# Mutating a nanobody against the glycolipid transfer protein of Opisthorchis viverrini

The target is glycolipid transfer protein from Opisthorchis viverrini: MEDALKVSNAVRDLNATHLRDMLQQEQTLHLSKKDSSGSVGLLWLKRTYEFLIRTLWHLSQSTSADSMYDIIIKAYDETLTKHHNRLMRHTFKLILHSLPKRSAFIKKLAYDHDGCERQVLSGAANCVKMLQPIVAKLNELLLEFQLEDIS

The starting nanobody, numbered sequentially along its chain, is: QVQLQESGGGLVQAGGSLRLSCAASERLDSFLAMGWFRQAPGREREFLAQIIIRLGITYYAESVKDRTTISRDNAKNTVYLEMNNLNADDTGIYFCAALRSLLYPPNGEFNYWGQGTQVTVSS

This is the structural model for those sequences.
């Protein structure tokens, strides 16, 4: 959970004015859709965070009856699936079959400490609450510049 | 900076086999997956086979799965395509491709592509 909190703090420190200036400059120069652009980088960073937020949320609401596959596939279907073609969706699902058991995953998030499930799940929910408004603001910015799909 | 080099193309008789190699400029386990595609003249590029590098799991296009094998040699940083019982429809340019990560692929494309190697199947 500490790593998720560090990520939350780093994203919270983003300067929206500088990001807006970058996006505007690239749009003016017709560079926004180049794979190497800051615009495409920001888009995928935001999409990755949307997936991670939904993963953390479903983990926080999960019980021992849930597998990591179940948790992650729900998050995937809500976020990244629409941005992947059929081959990539299939690749993602194949990889999910290699996931560890939920208990092992939770132990890893607790830095290999045992008996921390409640704290890990509570920490995951808190990370969602901290990250969600930041990601929503990034999404609004990307929509303003017509870089993200309107669903 | 990633370079993929295909080899083993050329002229093949119908009913014969092809064996293609793809040498990567870095360790294979730095990629999530590697795959083979082909493009016939005037047609869109089509997926043939892929391998999930760290897991060894393979996946094939339905149209070729009964006669196609993808494999890798991690020590040589090389991925192979073997296809048997070739026919004229197998003529085209064969491309090796690499996928770095599912969290980074813009709109579901493989990240790196080789220059391609021509395979021509004669009757």

All structures and binding effects here are computed, not measured.

## The face against target Leu87 and Met88

Once A33L and F110Y are introduced, the predicted binding is neither tighter nor weaker. In CDR1, Leu33 reaches target Met88 and Thr91, where alanine had no steady contact. In CDR3, Tyr110 keeps target Met88 but gives up Leu87, as does framework Phe37. Gains and losses may cancel, and the starting sequence remains the working design.

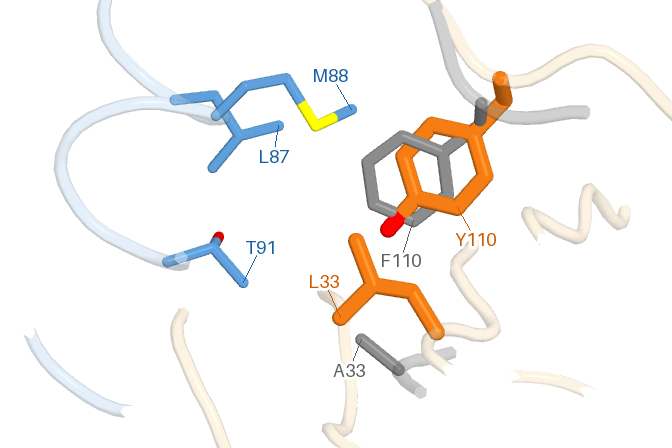
F110Y and A33L beside target Leu87, Met88 and Thr91, with old side chains gray, new ones orange and target residues blue. In every panel, a dashed line is a polar contact in that particular model; the text follows the consensus of the predictions, so the two can differ.

For L103V with F110L, the computed verdict is strongly unfavorable. In the working design, binder Leu103 rests on target Phe51 and hydrogen-bonds through its backbone to Thr48, while binder Phe110 covers target Leu87 and Met88. The mutant cannot be placed reliably, so we can only infer that shrinking both CDR3 side chains removes too much hydrophobic packing.

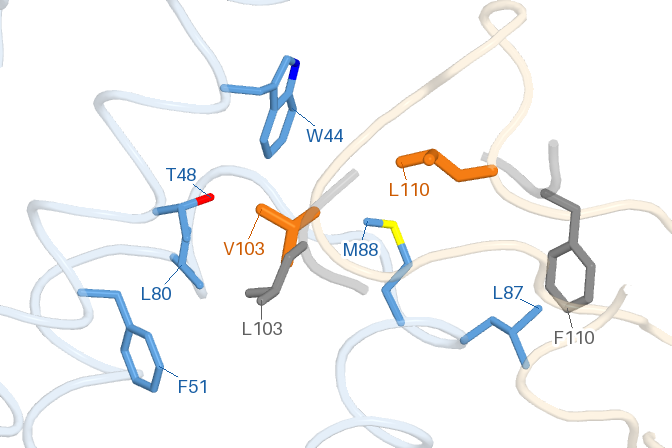
L103V and F110L with target Thr48, Phe51, Leu87 and Met88.

## CDR3 along target Trp44, Thr48 and Phe51

In silico, Q50M with L103F should raise affinity. In CDR2, Met50 replaces a hydrogen bond to target Thr91 with packing. Binder Phe103 loses the backbone bond but lies against target Thr48, Phe51 and Leu80, a largely nonpolar patch that a ring plausibly fills better than leucine. Neither mutation is tested alone, and both enter the working design.

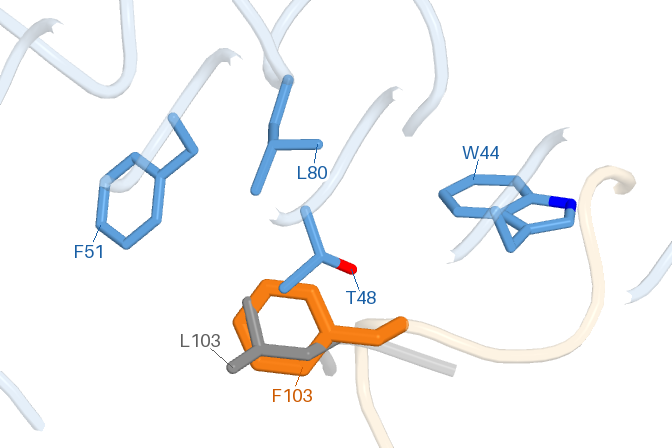
L103F among target Trp44, Thr48, Phe51 and Leu80.

For Y104I with F110L, the prediction is much worse binding. The mutations remove the ring of binder Tyr104 from target Val40 and Trp44, and that of binder Phe110 from target Leu87 and Met88. No dependable pose emerges. Both mutants carrying F110L so far have ended this way, which casts suspicion on it without isolating it.

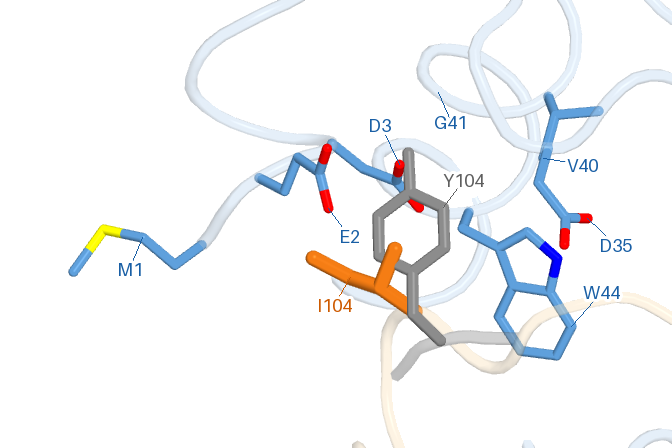
Y104I near target Asp35, Val40, Gly41 and Trp44.

L102Q with Y104F is expected to weaken affinity. Binder Leu102 sits among target His84, Met88, Thr91 and Phe92, its backbone bonded to His84. Glutamine holds none of these steadily, perhaps because its amide is too polar for the site. The pose shifts, binder Phe104 only grazes target Thr48, and binder Phe103 leaves target Phe51 and Leu80.

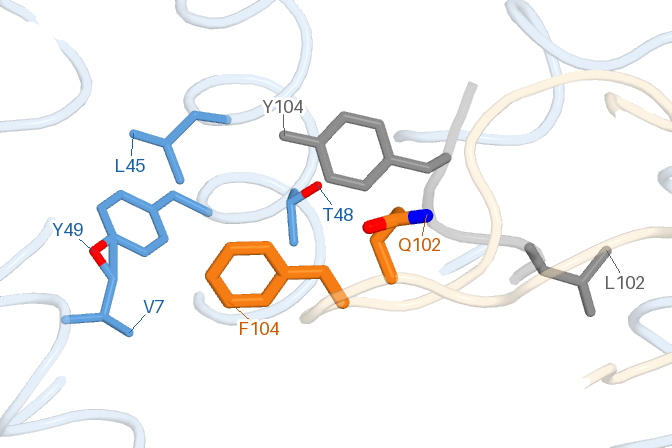
Y104F and L102Q near target Leu45, Thr48 and Tyr49, with the earlier binder superposed on the mutant's pose.

## CDR2 and CDR3 around target His84 to Ser98

Against the working design, the Y59A and F103P mutant is predicted to bind far worse. Alanine cannot span target Leu87, His90 and Leu94 as CDR2's Tyr59 does. Proline removes the aromatic ring from the target's Phe51 patch and constrains the CDR3 backbone. Either could be costly, but there is no trustworthy pose to examine.

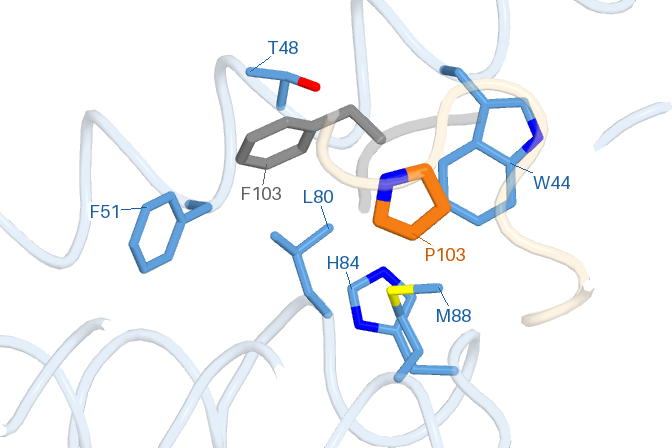
F103P with target Trp44, Thr48, Phe51 and Leu80.

Once L55I, Y59L and Y104F are introduced, the modelled binding becomes weaker. In CDR2, Ile55 only brushes target Ile95 and Ser98, where leucine packed, and Leu59 keeps target His90 and Leu94 but loses Leu87. Binder Phe104 hardly reaches target Trp44. Packing thins at all three sites, so no single mutation can be blamed.

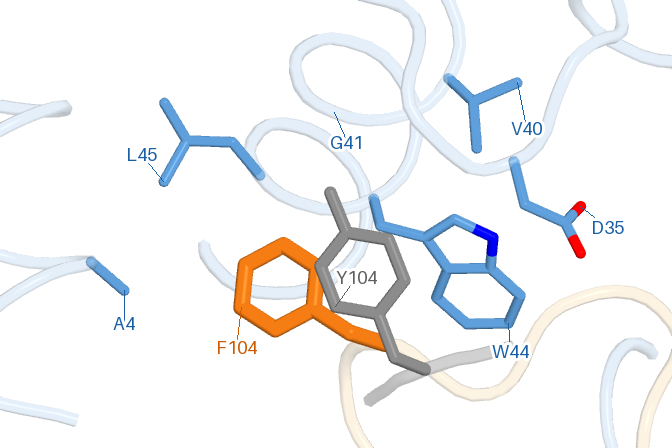
Y104F beside target Asp35, Val40 and Trp44.

For L55Y, L102Y and P106Y together, the computed verdict is unfavorable. Binder Tyr102 hydrogen-bonds to the backbone of target Met88 and Phe92, and binder Tyr106, replacing a scarcely engaged proline, bonds to target His84. But the pose moves, and binder residues 55, 103, 104 and 110 lose target Ile95, Leu80, Trp44 and Leu87, respectively. The added bulk seems to buy new contacts at the expense of established ones.

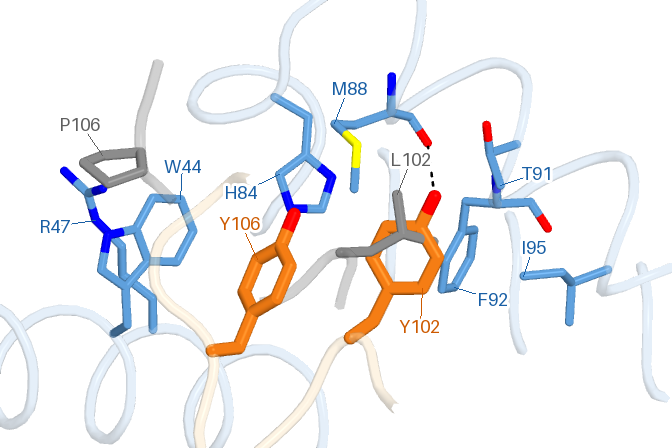
L102Y and P106Y among target Trp44, His84, Met88 and Phe92.

In silico, L102S with F110T should lower affinity sharply. Binder Leu102 and Phe110 both lean on target Met88 and between them also cover Leu87 and Phe92. Small hydroxyl side chains would probably leave this greasy stretch poorly covered, though the mutant gives no reliable pose to confirm it.

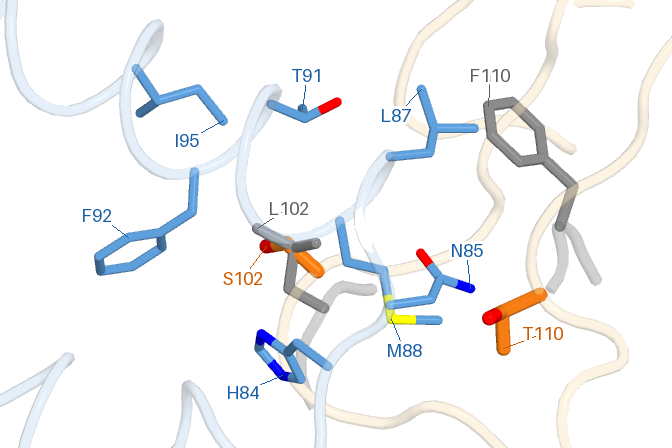
L102S and F110T with target His84, Leu87, Met88 and Phe92.

For L102G, F103Y and G108I, the prediction is far worse binding, with no convincing placement on the target. Glycine strips away the packing of binder Leu102, and tyrosine brings a hydroxyl to the target's Phe51 patch. Isoleucine may hinder the conformation that lets binder Gly108 bond to target Asn85. Their separate effects are unknown.

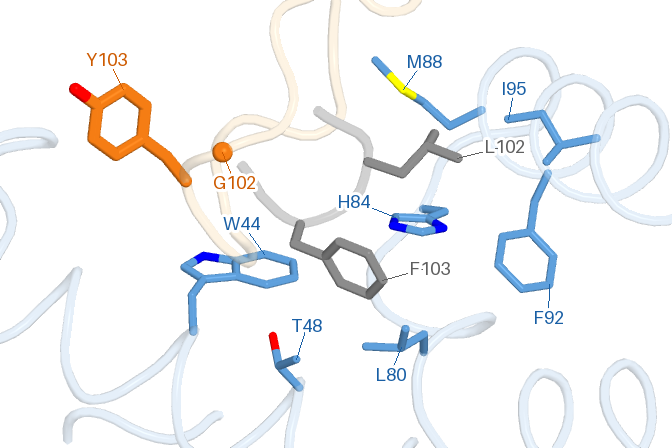
L102G and F103Y near target Thr48, Leu80, His84 and Phe92, with the mutant superposed on the earlier pose.

Y59T with P105V is expected to improve affinity greatly. Binder Thr59 gives up target Leu87 and Leu94 but hydrogen-bonds to His90, a good partner for a short hydroxyl side chain. In CDR3, Val105 packs against target Trp44 and Met88, where proline only skimmed Trp44. Binder Ile52 also gains target Thr91, and binder Pro106 gains target Val40. The polar bond and the nonpolar packing may both contribute, and the pair joins the working design.

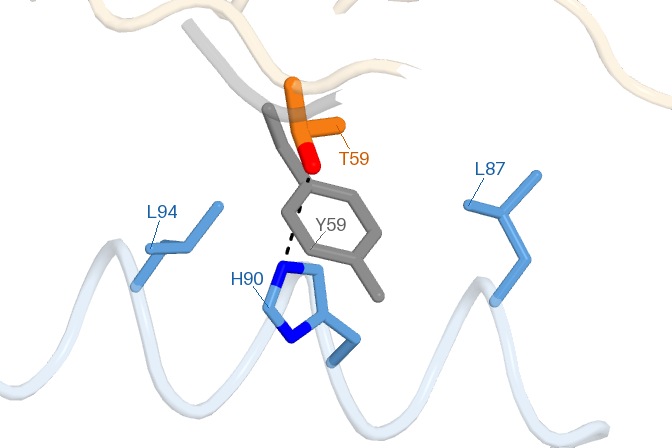
Y59T beside target Leu87, His90 and Leu94.

Against this working design, the L55V, F103M and E109Y mutant is predicted to bind far worse. The binder's shorter Val55 loses target Ile95, and its residue 109 stays peripheral. Binder Met103 retains target Thr48, Phe51 and Leu80 and adds a backbone bond to Thr48, but neighboring binder Leu102 stops packing against target His84 and Met88. A flexible chain may support the loop less well than a ring.

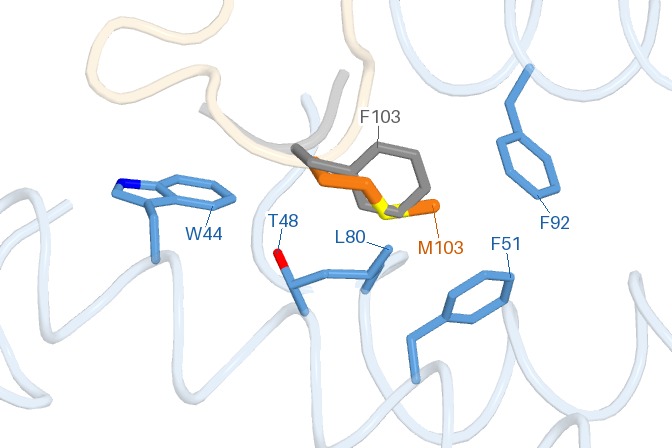
F103M among target Thr48, Phe51, Leu80 and Phe92.

## CDR3 between target Asp35 and Asn85

Once I57F and P106M are introduced, the modelled binding becomes much weaker. In CDR2, Phe57 keeps target Leu94. Binder Met106 keeps target Asp35 and Val40 and adds Ile150, while nearby CDR3 residues gain backbone hydrogen bonds. The contacts do not explain this result, although losing proline's rigidity might matter.

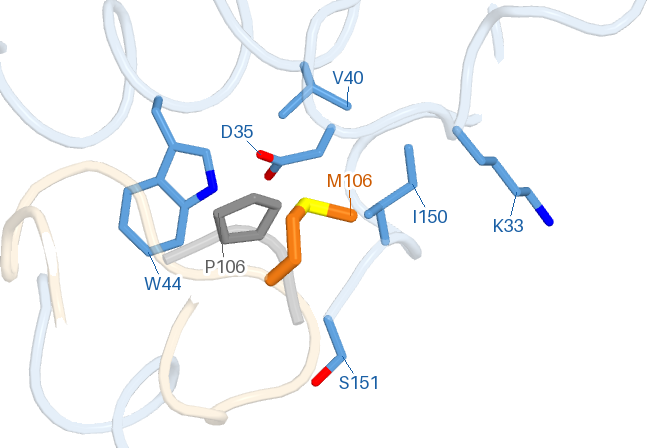
P106M near target Asp35, Val40, Ile150 and Ser151.

For F103L, N107V and F110G, the computed verdict is strongly unfavorable. Binder Leu103 makes only glancing contacts, Gly110 has no side chain to cover target Leu87, and binder Val107 finds target Ser151. The nanobody shifts, pulling its Leu32 off target Ile95 and its Phe47 off target Leu87. This suggests that the two lost rings help seat the whole binding face.

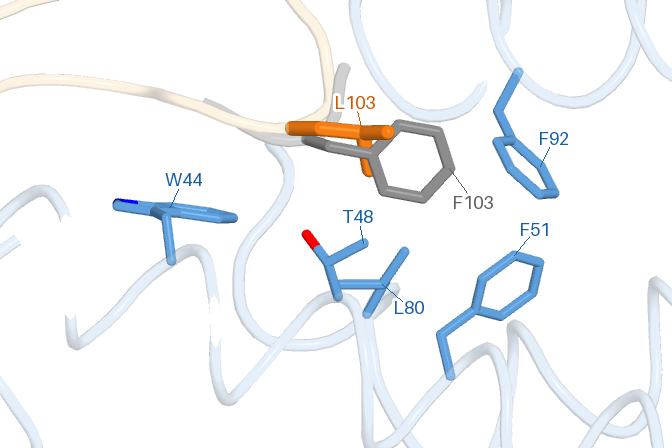
F103L with target Trp44, Thr48, Phe51 and Leu80.

In silico, F103V, Y104L and G108S should lower affinity substantially. Binder Val103 reaches only target Thr48. Binder Leu104 also settles on that threonine, abandoning target Val40, Trp44 and a bond to the Asp35 backbone, while binder Val105 loses target Trp44 and Met88. Binder Ser108 preserves the backbone bond to target Asn85, so the missing aromatics are the likelier cause.

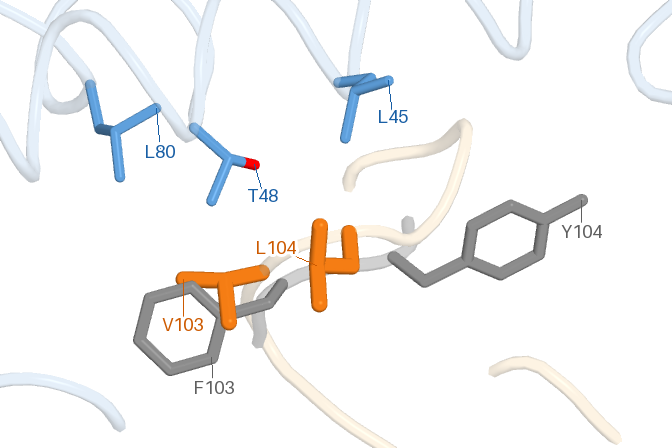
Y104L and F103V near target Leu45, Thr48 and Leu80, with the earlier binder superposed on the mutant's pose.

Y104F, N107R and G108K together are expected to improve affinity. Binder Phe104 loses the bond to the target's Asp35 backbone but keeps its ring on Val40 and Trp44. Binder Arg107 forms a salt bridge with target Asp35, which asparagine hardly reached. Binder Lys108 retains the backbone bond to target Asn85, lies along His83 and bonds to the Lys82 backbone. Long, basic side chains appear to suit this polar edge, and all three mutations enter the working design.

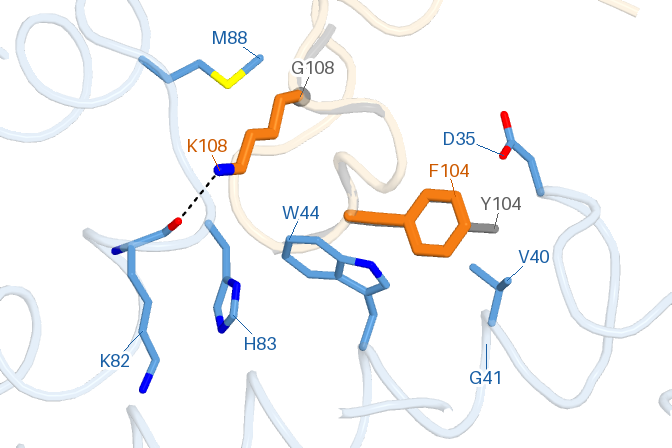
Y104F and G108K with target Asp35, Val40, Trp44, Lys82 and His83.

For L99Y with R107I, the prediction is much worse binding. Both new CDR3 side chains pack against target Met88, previously only grazed by binder Leu99, and the salt bridge to target Asp35 disappears. In the shifted pose, binder Phe104 leaves target Val40 and Trp44 for Thr48, and binder Val105 loses target Met88. Losing the charge pair and crowding that methionine could both displace the loop, and neither mutation is kept.

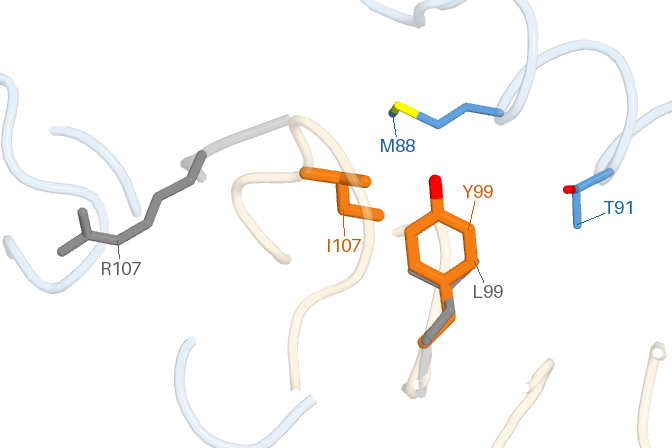
R107I and L99Y near target Met88 and Thr91, with the earlier binder superposed on the mutant's pose.

## The whole interface

The best design carries Q50M, Y59T, L103F, Y104F, P105V, N107R and G108K, and is predicted to bind far better than the start, with a confidently modelled interface.

Its sequence is: QVQLQESGGGLVQAGGSLRLSCAASERLDSFLAMGWFRQAPGREREFLAMIIIRLGITTYAESVKDRTTISRDNAKNTVYLEMNNLNADDTGIYFCAALRSLFFVPRKEFNYWGQGTQVTVSS

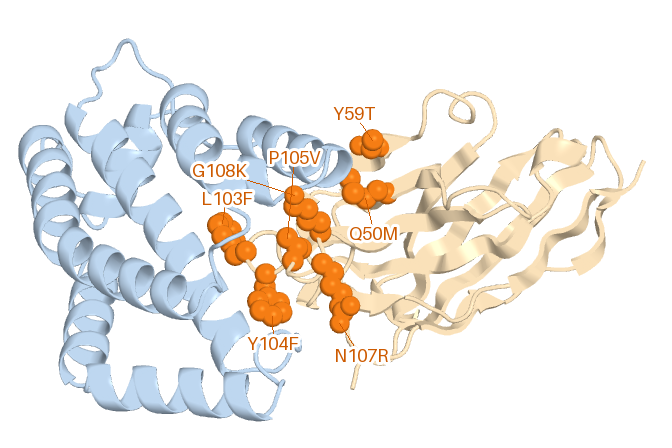
The final complex, with the target pale blue, the binder pale orange and side chains that differ from the start as orange spheres.

The predictions favor a hydrophobic CDR3 core: leucine at 102 against target His84, Met88 and Phe92, phenylalanine at 103 against Thr48, Phe51 and Leu80, an aromatic at 104 over Val40 and Trp44, and valine at 105 between Trp44 and Met88. They also favor an aromatic at binder position 110, where phenylalanine joins framework Phe37 and Phe47 around target Leu87. Binder Leu32, Met50, Ile52, Leu55 and Ile57 extend the nonpolar cover along the target helix to Ser98.

At the edges, the favored binder residues are polar: threonine at 59 beside target His90, arginine at 107 for target Asp35, and lysine at 108 near target Lys82 and His83, its backbone still bonded to Asn85.

The predictions disfavor mutants that shrink binder positions 103, 104 or 110 to non-aromatic side chains, make 102 small or polar, replace Leu55 or Pro106, or add bulk that displaces CDR3, even when new contacts appear. Because every mutation comes with others, these preferences for individual positions remain inferences.